# Reshaping a nanobody against a DUF551 domain-containing protein

The starting design is a nanobody that lies along a strand and nearby loops of its target, a DUF551 domain-containing protein. Nanobody numbering is sequential, not Kabat or IMGT.

Target sequence: MSEYQNGYRPMSEAPRDGTQIQVARYNGCGWEYDVVWWTVHSKYPWSSEGNAYVDDRFDAWRHLQPPYEVSE

Starting nanobody: QVQLQESGGGLVQPGGSLRLSCSASGSISSNYILGWYRQALGKQRELVANIFSGGETTYIDSVKGRFTISRDNAKNMVYLQMNSLKPEDTAVYFCNAVKVDGDILRRDNQYWGQGTQVTVSS

Predicted starting complex, target first:
């Protein structure tokens, strides 16, 4: 049983409320990544800037983290 | 690359019907989600209906039961049958095609027509 690393969690736990998340998919040779958010699209609910994806495309997700805090 | 042309708009009384047509250049039948959007004066463009390559259709709630989207793959045509029209349906209607690649909808391969005006007025 593989353990998730680097803050990744199973897609079953992903927020489906429009929050932007980082996702990952193993393609047989390596990992592919995107930033996506959930929409109410009937077939391609994981939206990104350039694409949208079926519900079960990705293997894992994690929270986006800013590289630093922006204040006042 | 893909060009879309709408026709069939016009002026109609409340309760009337119109059929919009959209012709597409090239072959878009199996690799595209086809749809109709509308934009009323002063408002953002909104989805009305989609039809997927497998024939599944989706509609926004305000048009369910009144509008029917269909496609004729042999003629590269998509249609919107609009029945029981209301003044609230007044808008410019746009045909849309978005390429799909298996699990992926390719937004960079998205095409729009120029639009056709539908006016529902008593």
């Amino acid at each position: 049983m593989s353990e998730y690393q680097n803050g990744y969690r199973p897609m079953s736990e992903a927020p489906r409320d429009g929050t932007q998340i980082q996702v990952a998919r193993y393609n047989g040779c390596g990992w592919e990544y995107d930033v996506v958010w959930w929409t109410v699209h009937s077939k391609y609910p994981w939206s990104s800037e350039g694409n949208a994806y079926v519900d079960d495309r990705f293997d894992a997700w994690r929270h986006l983290q800013p590289p630093y805090e922006v204040s006042e | 690359q893909v060009q879309l042309q709408e026709s069939g708009g016009g002026l109609v009384q409340p309760g009337g019907s119109l059929r919009l047509s959209c012709s597409a250049s090239g072959s878009i039948s199996s690799n595209y989600i086809l749809g109709w959007y509308r934009q009323a004066l002063g408002k953002q463009r909104e989805l009305v209906a989609n039809i997927f390559s497998g024939g599944e259709t989706t509609y926004i709630d305000s048009v369910k039961g009144r509008f029917t989207i269909s496609r004729d793959n042999a003629k590269n045509m998509v249609y919107l049958q609009m029945n029981s029209l209301k003044p609230e349906d007044t808008a410019v209607y746009f045909c849309n095609a978005v390429k799909v690649d298996g699990d992926i909808l390719r937004r960079d391969n998205q095409y729009w027509g120029q639009g056709t005006q539908v006016t529902v007025s008593s």

CDR3 makes most of the contacts. Its Asp103, Leu105 and Arg107 form backbone hydrogen bonds with target Val54, Ala52 and Gly50, respectively, while its Ile104 rests against target Asn51, Tyr53 and Arg57. In a neighboring target loop, Tyr44 meets binder Ile33, Val100 and Leu105, and Lys43 meets binder Phe52.

All structures and outcomes here are computed predictions, with no experiment behind them. Each mutant is built on, and compared with, the current lead, the best design so far.

## Phe52→Tyr

Problem: What does a hydroxyl on this CDR2 ring do?

Solution: Predicted binding is unchanged. Tyr52 still lies against target Lys43, hydrogen-bonds to its backbone and reaches target Tyr44, while binder Thr58 bonds to the backbone of target His41. The extra contacts bring no clear gain, so the starting design stays.

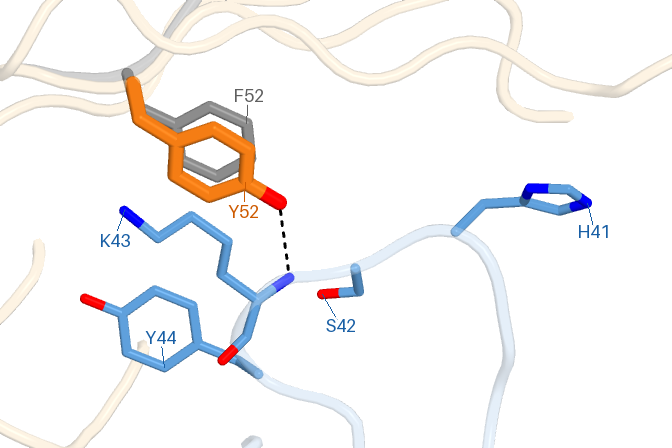
Phe52→Tyr near target Lys43 and Tyr44, with the old side chain gray, the new one orange and target residues blue. These views use one predicted model apiece and draw its polar contacts as dashes; only those that persist from model to model count as bonds in the text.

## Ile33→Asn, Asn50→Lys, Ile104→Leu, Arg106→Glu

Problem: How do changes across all three CDRs combine?

Solution: The mutant ranks far lower, with no reliable binding pose. Polar Asn replaces a hydrophobic neighbor of target Tyr44, and Leu reshapes the side chain beside target Tyr53. Either could hurt, as could the charge changes.

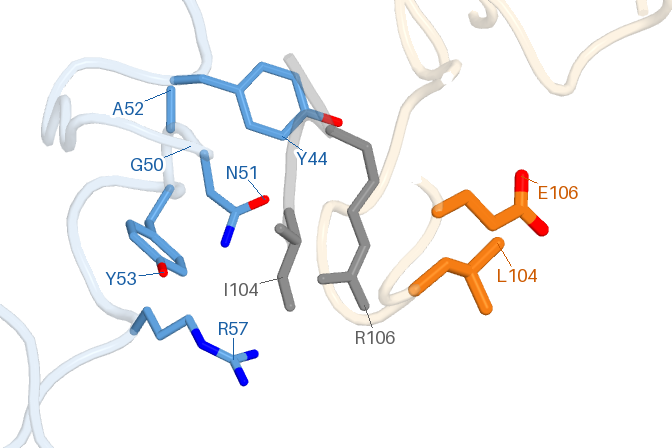
Ile104→Leu and Arg106→Glu, overlaid on the earlier pose near target Gly50, Asn51 and Tyr53.

## Leu34→Ala, Phe52→Tyr, Glu56→Asp, Arg107→Leu

Problem: What happens when Tyr52 comes with three smaller side chains?

Solution: Predicted binding is improved, and all four substitutions enter the current lead. Binder Asp56 forms a salt bridge with target Lys43 that the longer Glu did not. Tyr52 repeats its earlier contacts, and binder Thr58, Tyr59 and Ile60 engage target His41.

Leu107 gives up arginine's hydrogen bonds to target residues from Ser47 to Asn51, except the backbone pairing with Gly50. Ala34 makes no lasting contact. The salt bridge is a plausible contributor, but no substitution can be credited alone.

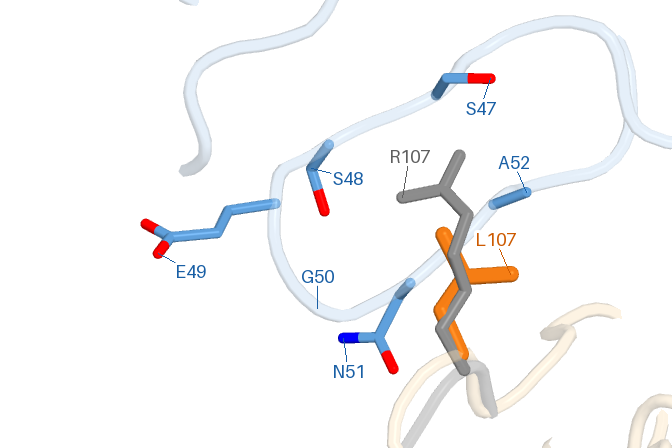
Arg107→Leu beside target Ser47 through Ala52.

## Ile33→Tyr, Tyr59→His, Asp103→Gly, Ile104→Leu

Problem: What follows from altering four contacting residues together?

Solution: This mutant is far inferior by the score and cannot be placed with confidence. Gly103 removes the carboxylate that paired with target Arg57 and may loosen the backbone beside target Val54. The other changes, facing target Tyr44, His41 and Tyr53, may share the blame.

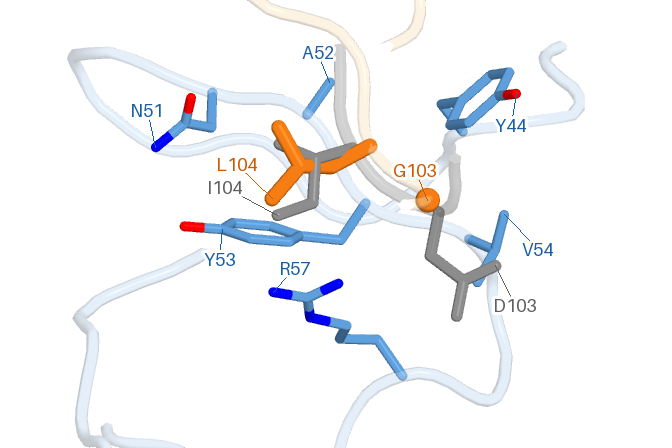
Ile104→Leu and Asp103→Gly near target Tyr53, Val54 and Arg57.

## Leu105→Phe, Arg106→Lys

Problem: How does CDR3 respond to a ring and a different basic residue?

Solution: Predicted affinity is much lower, and the pose becomes uncertain. Leu105 fits against target Tyr44 and Ala52, where a rigid ring may be too bulky. Arg106 only grazes the target, making it the less likely cause.

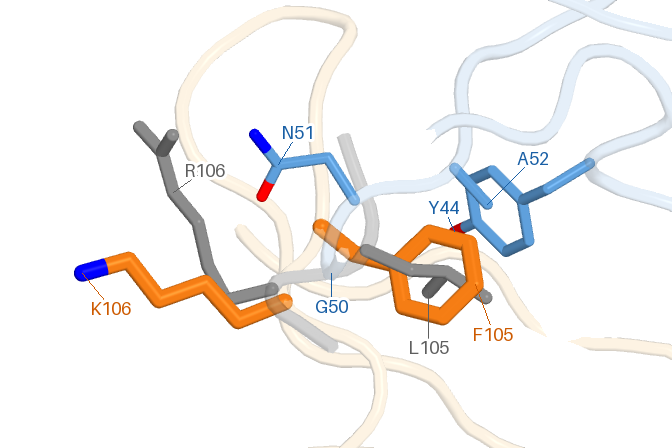
Leu105→Phe and Arg106→Lys near target Tyr44 and Gly50 through Ala52.

## Leu107→Gln

Problem: Does polarity matter at binder position 107?

Solution: The mutant ranks level with the current lead, which stays. Gln107 adds hydrogen bonds to the backbone of target Ser48 and Asn51 and keeps the Gly50 pairing, which binder Asp108 joins. The new bonds may merely replace bonds to water.

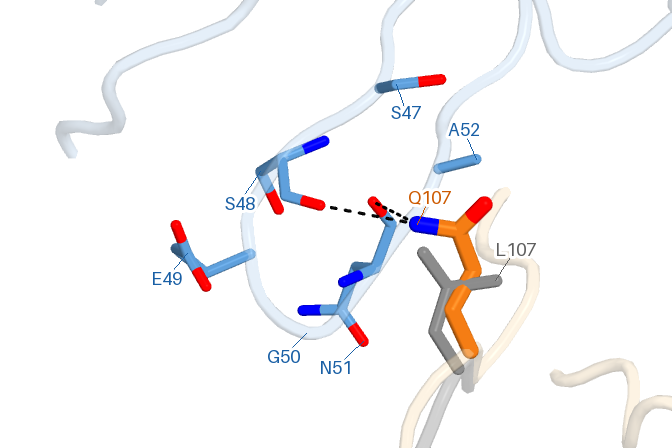
Leu107→Gln beside target Ser48, Gly50 and Asn51.

## Asp108→Glu

Problem: What does a longer acid do here?

Solution: Predicted binding holds steady, and Asp108 is kept. Both side chains only brush target Gly50, so the extra reach finds no partner.

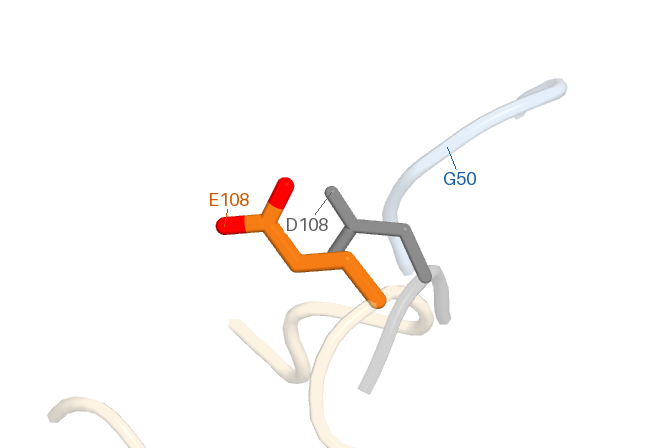
Asp108→Glu beside target Gly50.

## Arg106→Lys, Leu107→Gln

Problem: How does Lys106 behave alongside Gln107?

Solution: The ranking hardly moves, and neither is adopted. Gln107 makes the same bonds as before, and Lys106, like Arg, just skims target Gly50 and Asn51. Lysine's harmlessness here points toward Phe105 in the earlier pair.

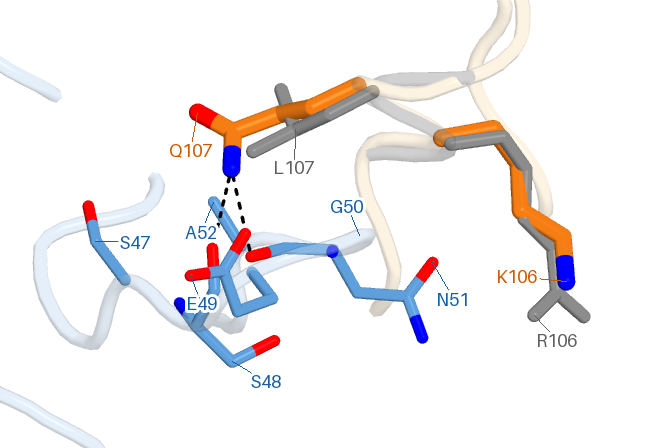
Leu107→Gln and Arg106→Lys beside target Ser47 through Ala52.

## Tyr52→Leu, Leu105→Ile, Arg106→Lys, Leu107→Phe

Problem: What comes of exchanging hydrophobic shapes, with Lys106 included?

Solution: Predicted binding is reduced. Ile105 and Phe107 preserve the CDR3 backbone pairing, but Leu52 loses the hydrogen bond to target Lys43 and the contact with target Tyr44. Binder Thr58, Tyr59 and Ile60 also release target His41. The losses cluster around CDR2, suggesting Leu52 without isolating it.

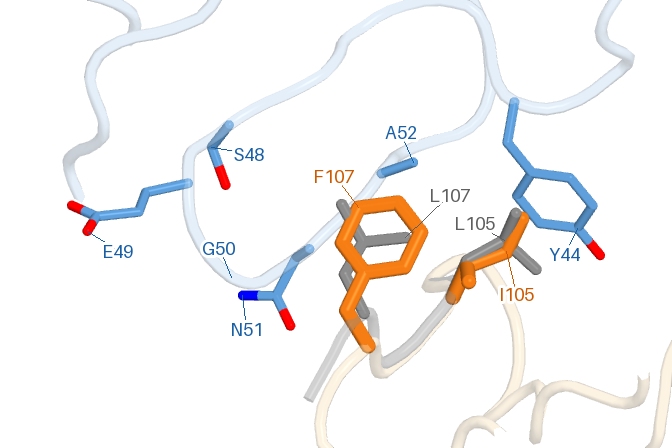
Leu107→Phe and Leu105→Ile near target Tyr44 and Gly50 through Ala52.

## Asp103→Gly, Ile104→Asn, Leu105→Phe, Leu107→Arg

Problem: What if the strand-facing stretch of CDR3 is rewritten?

Solution: The result ranks far worse, without a trustworthy pose. Arg107 was compatible with the starting pose, so suspicion falls on the others: a lost acid near target Arg57, a polar group against target Tyr53 and a ring beside target Tyr44.

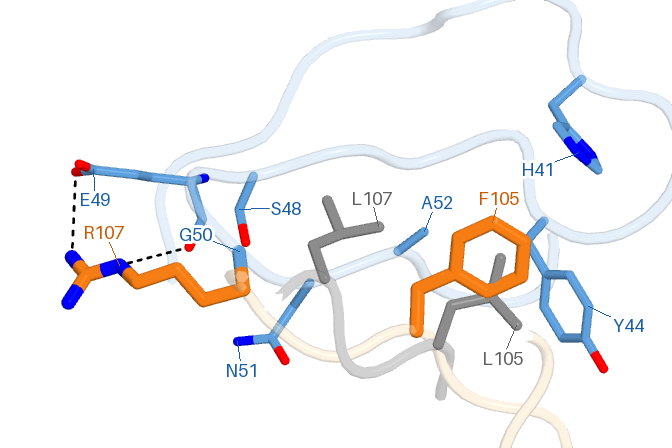
Leu105→Phe and Leu107→Arg near target Tyr44 and Ser48 through Ala52.

## Gly102→Leu

Problem: What does adding a side chain at this CDR3 position do?

Solution: Predicted affinity is lower. The backbone hydrogen bond to target Tyr44 survives, so contacts do not explain the drop. The loop may need a conformation that glycine adopts more easily.

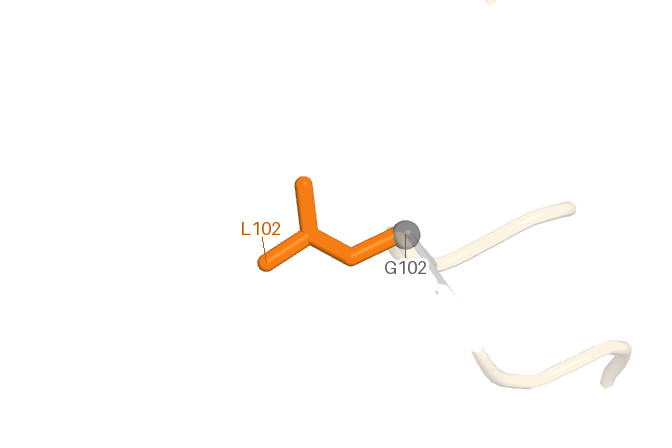
Gly102→Leu, with no target residue close enough to be drawn.

## Asp108→Lys

Problem: Does reversing this charge matter?

Solution: The mutant ranks about the same and is set aside. Lys108 also just brushes target Gly50, with no charged partner.

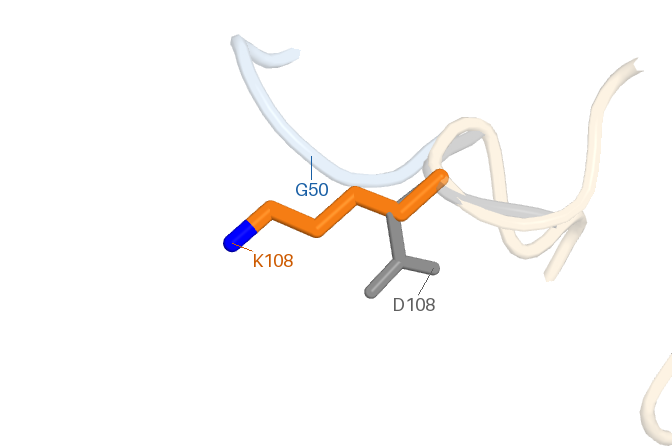
Asp108→Lys beside target Gly50.

## Asp108→Gly

Problem: What about removing the side chain?

Solution: Predicted binding is essentially unchanged, so Asp108 stays. The faint contact with target Gly50 persists, suggesting that this side chain contributes little.

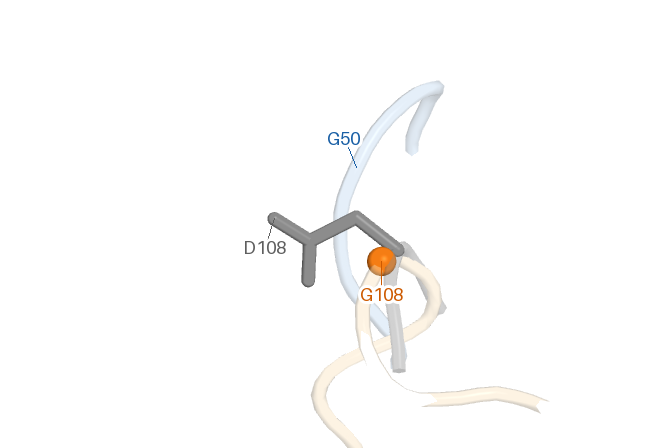
Asp108→Gly beside target Gly50.

## Tyr52→Arg, Tyr59→Glu, Leu105→Phe, Asp108→Glu

Problem: How do new charges in CDR2 combine with these CDR3 changes?

Solution: By the score the mutant is far inferior, and no dependable pose emerges. Glu108 was neutral alone. Arg52 would put positive charge beside target Lys43, Glu59 alters a residue bonded to target His41, and Phe105 again accompanies a lost pose.

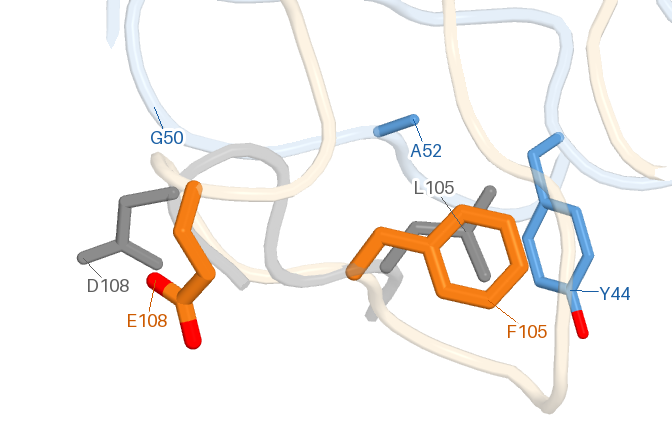
Leu105→Phe and Asp108→Glu near target Tyr44, Gly50 and Ala52.

## Ser53→Pro, Gly54→Asp

Problem: What do a proline and another acid do in CDR2?

Solution: The pair ranks higher and joins the current lead. Neither original residue touched the target consistently, but Asp54 now forms a salt bridge with target Lys43, alongside binder Asp56. Pro53 makes no regular contact and may stiffen the loop; their contributions cannot be separated.

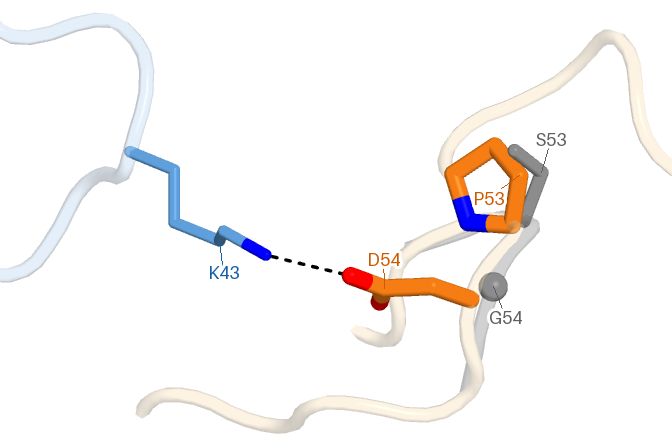
Gly54→Asp and Ser53→Pro near target Lys43.

## Ile33→Val

Problem: What is the effect of trimming a methyl group in CDR1?

Solution: Predicted affinity is higher, and Val33 is carried forward. Ile sat against target Tyr44, whereas Val only grazes it. Less contact does not itself explain the gain, though the smaller side chain may relieve crowding.

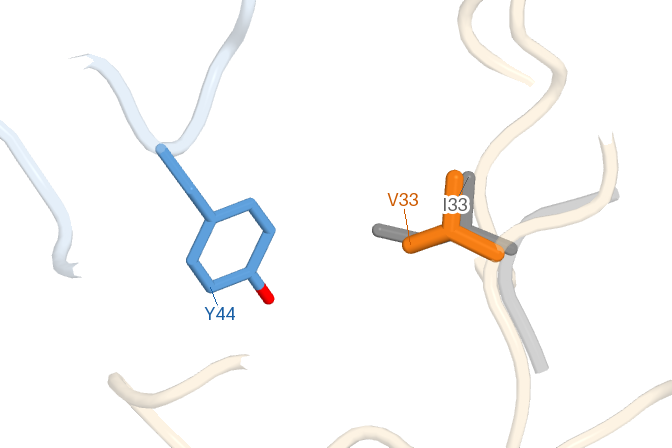
Ile33→Val beside target Tyr44.

## Tyr52→Asn, Asp56→Asn

Problem: How do neutral amides fare around target Lys43?

Solution: Predicted binding is greatly reduced. Asn52 still touches target Lys43 but loses the hydrogen bond to its backbone and the contact with target Tyr44. Uncharged Asn56 loses the salt bridge. Binder Tyr59 and Ile60 also leave target His41, and Gly102 no longer bonds to target Tyr44, suggesting that the ring and acid help seat this whole loop.

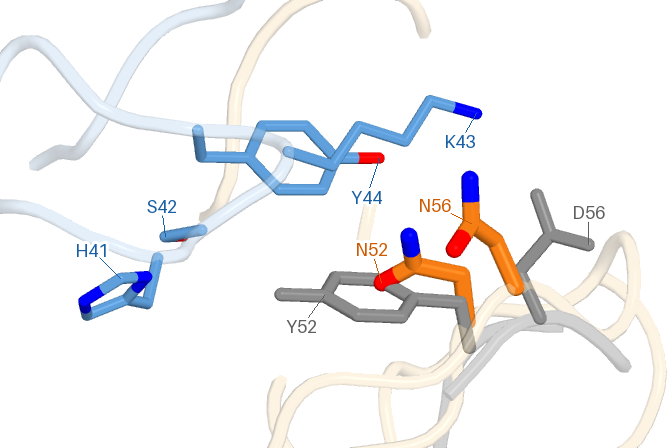
Tyr52→Asn and Asp56→Asn near target His41 through Tyr44.

## The resulting design

The best design carries Ile33→Val, Leu34→Ala, Phe52→Tyr, Ser53→Pro, Gly54→Asp, Glu56→Asp and Arg107→Leu. It ranks far higher than the start, with a confidently predicted interface.

Final nanobody: QVQLQESGGGLVQPGGSLRLSCSASGSISSNYVAGWYRQALGKQRELVANIYPDGDTTYIDSVKGRFTISRDNAKNMVYLQMNSLKPEDTAVYFCNAVKVDGDILRLDNQYWGQGTQVTVSS

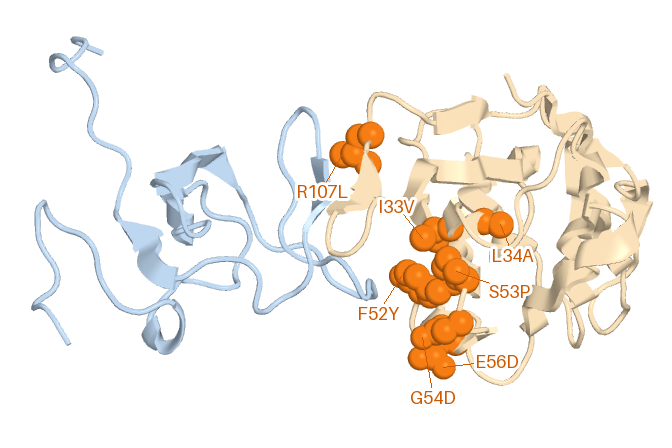
The final complex, with the target pale blue, the binder pale orange and side chains that differ from the start as orange spheres.

## What this target wants

The predictions favor surrounding target Lys43 with short acids at binder positions 54 and 56, plus an aromatic ring at 52 that, as Tyr, also reaches target Tyr44. Binder Thr58 through Asp61 hold target His41, and Val is preferred over Ile at binder position 33.

In CDR3, they favor keeping Gly102, Asp103 and the aliphatic Ile104 and Leu105, with backbone pairing to target Gly50, Ala52 and Val54. Binder position 107 accepts Leu or Gln, 106 accepts Arg or Lys, and 108 is indifferent to the side chains tried.

The predictions argue against Leu102 and, on evidence from combined substitutions only, against Phe105, replacing Asp103 or Ile104, and removing the ring or negative charge beside target Lys43.